The binder covers a long helical face of its target, an EAL domain-containing protein from Cheoctovirus. A leucine-rich stripe runs along this face, with glutamates, arginines and a lysine along its edges. The starting design, a 94-residue minibinder, lays its first and third helices against the stripe.

Target sequence: MMFVERAKADMELWDRTPCVEIEVLTGMTAAEDAYRRAPETVAELVAEVERLRAEKLGLEISESNLLVELRDEVERLRCRLQELGETA

Starting binder sequence: SAGEIEASIALLERQIELLEQLQAAAADLQAADSDEGKQRAADTIYDVARRMEDSIADFRRRNGDGSPRVQELIRQIFRQISLALRLVEEIVNN

Co-folded model of the target and the binder:
């Protein structure tokens, strides 16, 4: 069952539920389960977002460090090339 | 030799240009809000990665492995390519 279809089914259940007796027996049990699972699902999503952000930051730092090293080596080689031209 | 130094400069300057393009495409991939946008960014990453590899292969064919420092930078370039391709897998194929 897709998430959207499950949400619709849950809403239809609440609409058809008579007030006091079913609210106590079925509504509280279903609501209790949904309530308990929602915080865990949010926590899992937050942890995944934090993991992805850390991975993104690590990639960005690695890219920046490599670009610095490449540019430094190019400059070193240009200096070396100029020195060879001057001593030739 | 001066020829070997010139070839190394050309390689590294080309890799800098391509690495900047790889960064831009990776950012586009992460920012895309549609499957078409994600696929376009992924295709750019594949194209840039292929050009980076081809440039290195051409350098090696003409000049050998280069200095130990150039060899180390080439290894870091391949690692960066691998990271970008893993990002494509995580965002497009999952």
């Amino acid at each position: 069952m897709m998430f959207v279809e499950r949400a619709k089914a849950d809403m239809e259940l609440w609409d058809r539920t008579p007030c006091v007796e079913i609210e106590v027996l079925t509504g509280m049990t279903a609501a209790e389960d949904a309530y308990r699972r929602a915080p865990e699902t949010v926590a899992e999503l937050v942890a995944e977002v934090e993991r992805l952000r850390a991975e993104k930051l690590g990639l960005e730092i690695s890219e920046s460090n490599l670009l610095v090293e490449l540019r430094d080596e190019v400059e070193r080689l240009r200096c070396r090339l100029q020195e060879l031209g001057e001593t030739a | 030799s001066a020829g070997e130094i010139e070839a190394s400069i050309a390689l590294l300057e080309r890799q800098i240009e391509l690495l900047e393009q790889l960064q831009a495409a990776a950012a586009d991939l992460q920012a895309a809000d549609s499957d078409e946008g994600k696929q376009r960014a992924a295709d750019t990453i594949y194209d840039v990665a292929r050009r980076m590899e081809d440039s290195i292969a051409d350098f090696r064919r003409r000049n050998g492995d280069g200095s130990p420092r150039v060899q180390e930078l080439i290894r870091q370039i391949f690692r960066q390519i691998s990271l970008a391709l893993r990002l494509v897998e995580e965002i497009v194929n999952n």

All structures and binding effects described here are computed, with none measured experimentally.

The first mutant, R79K, leaves predicted binding essentially unchanged. In the binder's third helix, R79 hydrogen bonds to target S62, whereas the lysine finds no lasting partner. A salt bridge from binder R86 to target E55 also disappears, so neither link seems to contribute much. R79 stays.

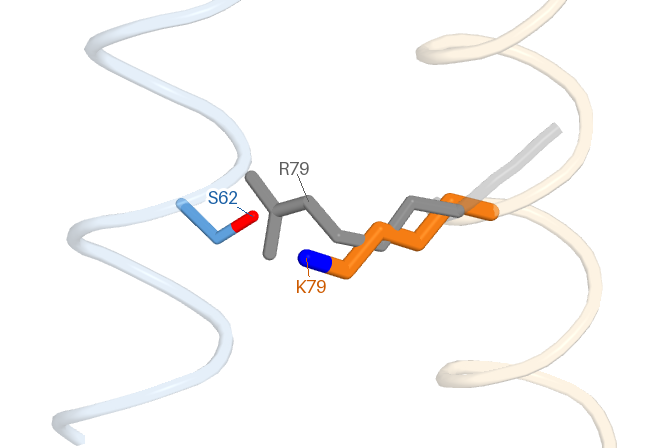
R79K near target S62, with the old side chain in gray, the new one in orange and the target's residues in blue. Here and below, any dashes link polar atoms that lie close in one sampled model; the description keeps to bonds found in a majority of the models.

With L83A, the modelled interaction is about as strong as before. The third-helix leucine rests against target L59, which alanine only grazes, and the bridge from binder R86 to target E55 is again lost. This hydrophobic contact appears dispensable, but the mutation is not kept.

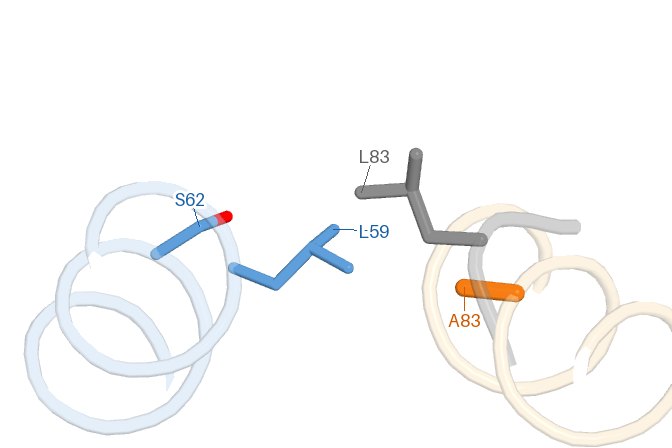
L83A beside target L59 and S62.

Q76K makes no appreciable difference to predicted binding. The glutamine, also in helix 3, lies against target L66 and hydrogen bonds to target E69. Lysine preserves the packing and turns the hydrogen bond into a salt bridge, while binder R86 loses its own. Either long polar side chain seems to serve, and the starting design stands.

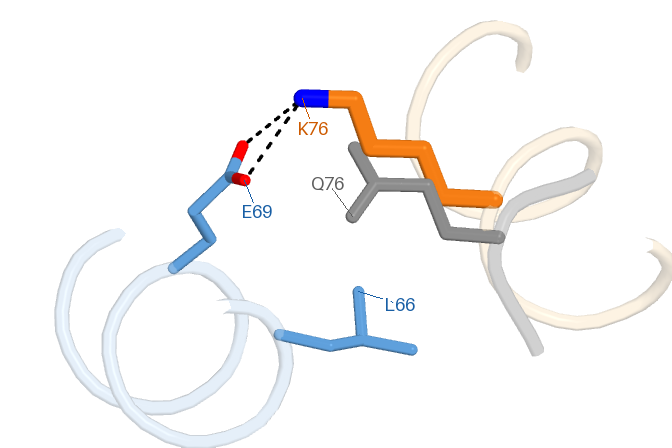
Q76K with target L66 and E69.

Q30E is predicted to stabilize the complex. In helix 1, Q30 leans on target K56, and glutamate keeps that contact while adding a salt bridge. Binder Q80 also gains a hydrogen bond to the backbone of target L59. Together these probably outweigh the new acid's proximity to target E60. This mutant becomes the best design so far.

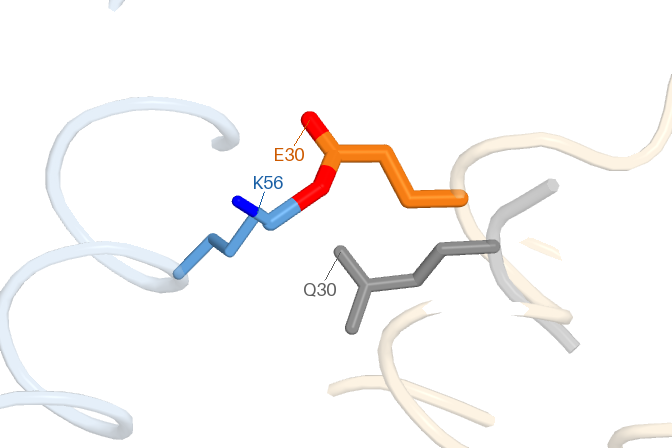
Q30E next to target K56.

E20W greatly reduces predicted binding. In the middle of helix 1, E20 lies over target L67 and pairs with target R71. With tryptophan, the binder cannot be placed reliably, so there are no new contacts to interpret. Loss of the charge pair is a plausible cause, perhaps compounded by the bulky ring, and E20 is retained.

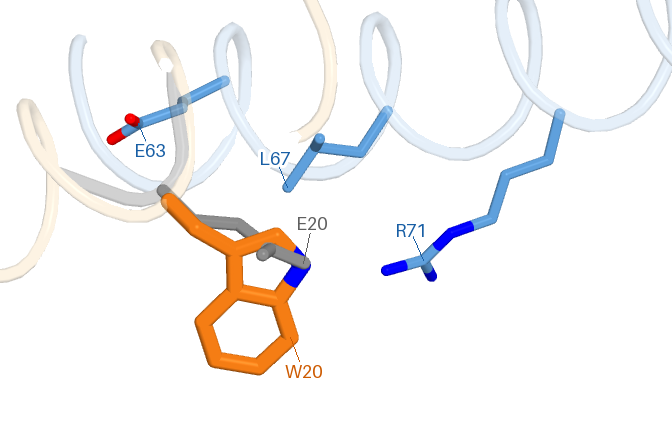
E20W among target E63, L67 and R71.

The modelled interaction gets much weaker with I9D. The helix 1 isoleucine nestles against target L77 and R78, while the aspartate mutant has no dependable binding geometry. Aspartate offers little nonpolar surface and is costly to strip of water, which the neighbouring arginine presumably cannot repay. The mutation is dropped.

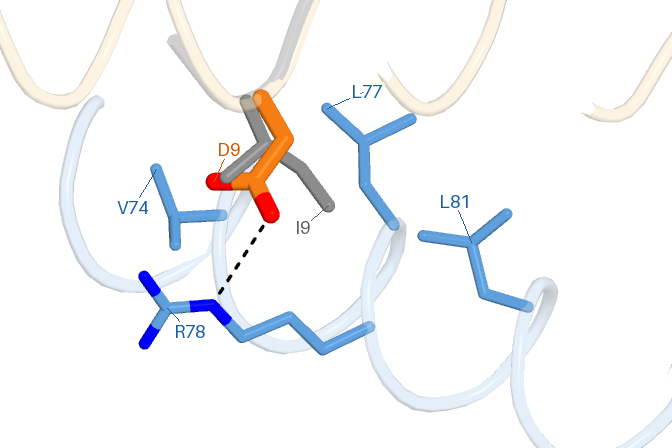
I9D facing target V74, L77, R78 and L81.

E20I is predicted to destabilize the complex severely. Isoleucine could in principle cover target L67, but it cannot replace the salt bridge to target R71, and the binder's placement is again uncertain. Two hydrophobic residues of different size now fare similarly, which points to the missing carboxylate more than to bulk. Glutamate stays.

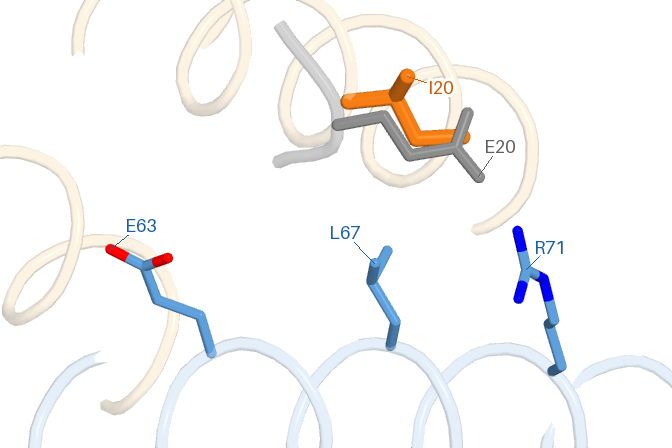
E20I with target E63, L67 and R71.

With E6R, predicted binding is greatly improved. Near the start of helix 1, E6 touches only target L81. Arginine holds that contact and reaches the target's C-terminal tail, forming a salt bridge with E86 and a hydrogen bond to the backbone of T87. Exchanging a negative charge for a positive one beside this acidic tail is the likely benefit. E6R joins Q30E in the best design so far.

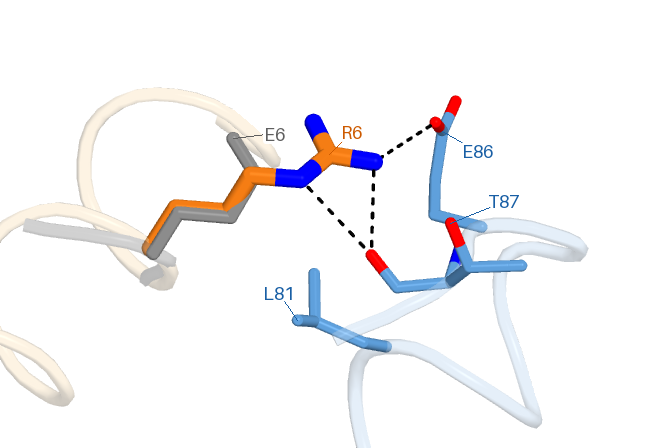
E6R alongside target L81, E86 and T87.

E13D leaves the modelled interaction about where it was. The shorter acid in helix 1 gives up glutamate's contact with target V74 but still pairs with target R78. That suggests the extra methylene matters little while the salt bridge survives. E13 is kept.

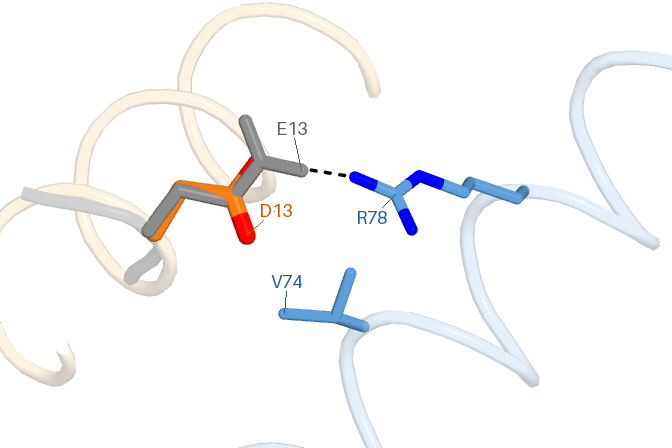
E13D near target V74 and R78.

Predicted binding is effectively unchanged by R6K. Lysine still touches target L81, yet makes neither of arginine's polar links to target E86 and T87. The earlier gain therefore probably comes from removing the acid or supplying a positive charge, more than from those particular bonds. Arginine remains in place.

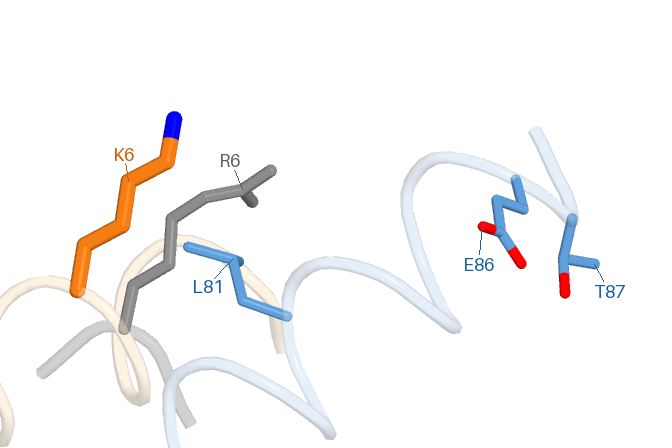
R6K with target L81, E86 and T87.

The charge reversal R69E is predicted to be roughly neutral for the complex. Binder R69, early in helix 3, pairs with target E69 and lies against target E73. The new glutamate sits near the like charge of target E73 but finds a salt bridge to target R76. One pairing seems to substitute for another, and the mutation is not carried forward.

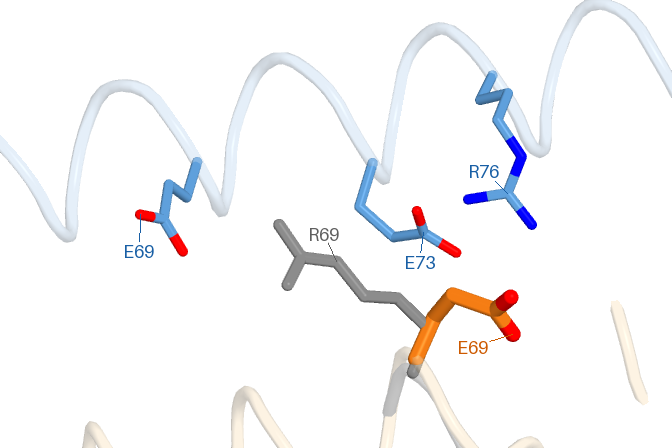
Binder mutation R69E amid target E69, E73 and R76.

L19K makes the modelled interaction stronger. The helix 1 leucine contacts target E63, L66 and L67. Lysine keeps only L67 of these and hydrogen bonds to the backbone of target I61. The binding geometry also shifts: binder Q23 moves from target E63 to I61 and S62, binder A26 meets target I61, and binder E30 parts from target K56, losing its salt bridge. The gain may owe as much to this rearrangement as to the lysine's own bond. The best design so far now carries E6R/L19K/Q30E.

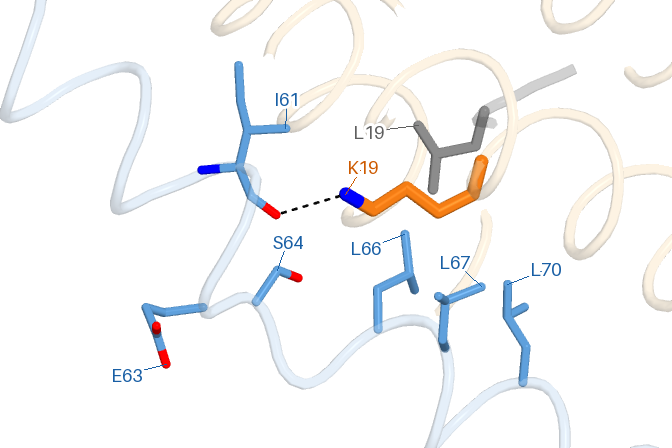
L19K surrounded by target I61, E63, S64, L66, L67 and L70.

Q80W reduces predicted binding. In the shifted complex, this helix 3 glutamine hydrogen bonds to target S64 and the backbone of target E60, while touching target L66. Tryptophan lies against target I61 and L66 and bonds to the I61 backbone instead. Binder K19 gains contact with target L66 but loses its backbone bond, and binder E20 and Q23 lose packing contacts. The large ring seems to disrupt a polar network that glutamine fits, so Q80 stays.

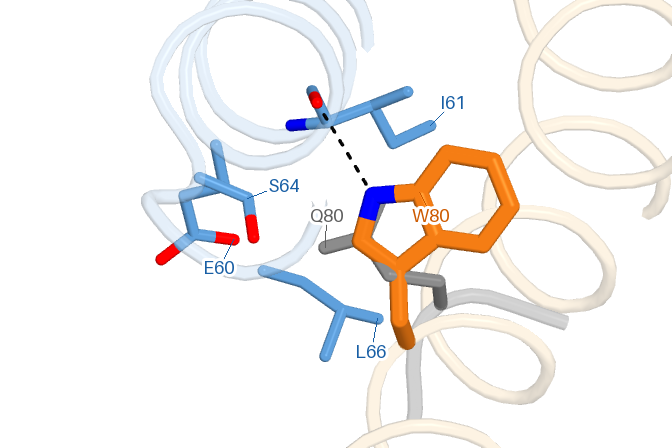
Q80W against target E60, I61, S64 and L66.

E90K is predicted to destabilize the complex. Late in helix 3, E90 rests on target R53 and A54. Lysine keeps both, adds target L57 and forms a salt bridge with target E50, but brings its charge close to target R53. Elsewhere, binder K19 gains target L66 and binder I91 loses target A54. Repulsion and the lost packing may outweigh the additions, and the mutant is set aside.

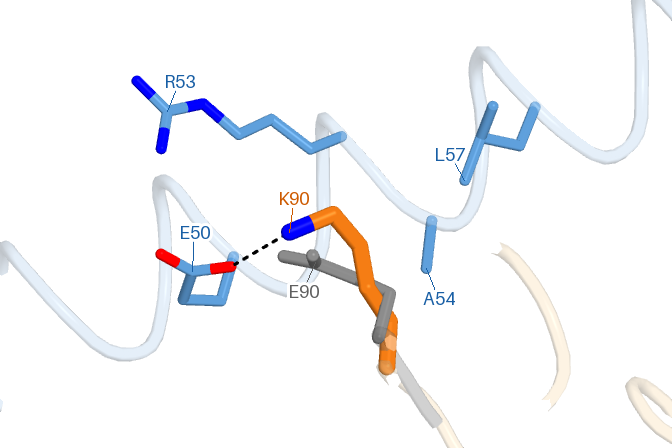
E90K near target E50, R53, A54 and L57.

With N94R, predicted binding holds about level. The binder's terminal asparagine only brushes target K8 and E50, whereas arginine settles against E50 in a salt bridge. An ion pair at a presumably mobile chain end may be worth little. N94 is retained.

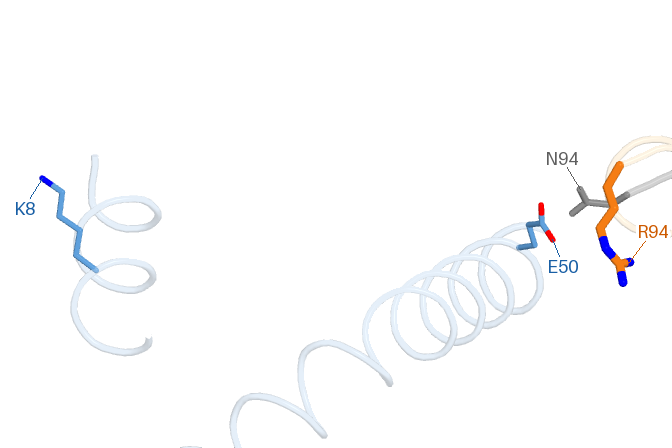
N94R beside target K8 and E50.

E90I neither strengthens nor weakens the modelled interaction appreciably. Isoleucine keeps glutamate's contacts with target R53 and A54 and adds target E50, while binder L83 gains target L57 and binder L87 loses target I61. The acid thus appears unnecessary, which suggests that lysine's penalty comes from something it introduces, such as positive charge. The mutation is not adopted.

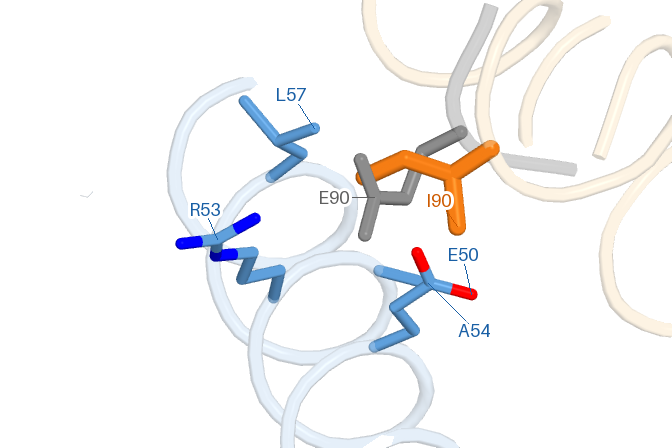
E90I with target E50, R53, A54 and L57.

The best design overall is E6R/L19K/Q30E, with a confidently modelled interface and predicted binding much improved over the start.

Final binder sequence: SAGEIRASIALLERQIELKEQLQAAAADLEAADSDEGKQRAADTIYDVARRMEDSIADFRRRNGDGSPRVQELIRQIFRQISLALRLVEEIVNN

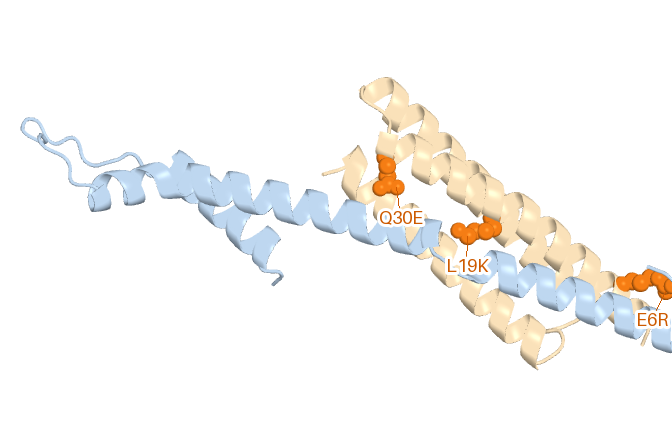
The whole final complex, with the target in pale blue, the binder in pale orange and the side chains changed by E6R/L19K/Q30E as orange spheres.

Against this target, the predictions favor a hydrophobic ridge bordered by matched charges. Binder I5, I9, L12, I16 and L73 cover the target's stripe from L67 to L81, although only I9 is tested among them. Along the edge, the predictions favor glutamate at binder position 20, opposite target R71, and arginine or lysine at position 6, near the acidic tail. Either acid serves at position 13.

Around target I61 and S64, the preference is for polar side chains that can reach the backbone, namely lysine at binder position 19 and glutamine at 80. Glutamate at binder position 30 helps in the initial geometry, but its value after the shift is untested. Binder positions 69, 76, 79, 83 and 94 tolerate the substitutions tried, and an added salt bridge alone does not ensure better predicted binding. The changes to avoid in the binder are an acid at 9, a hydrophobic residue at 20, a bulky aromatic at 80 and lysine at 90.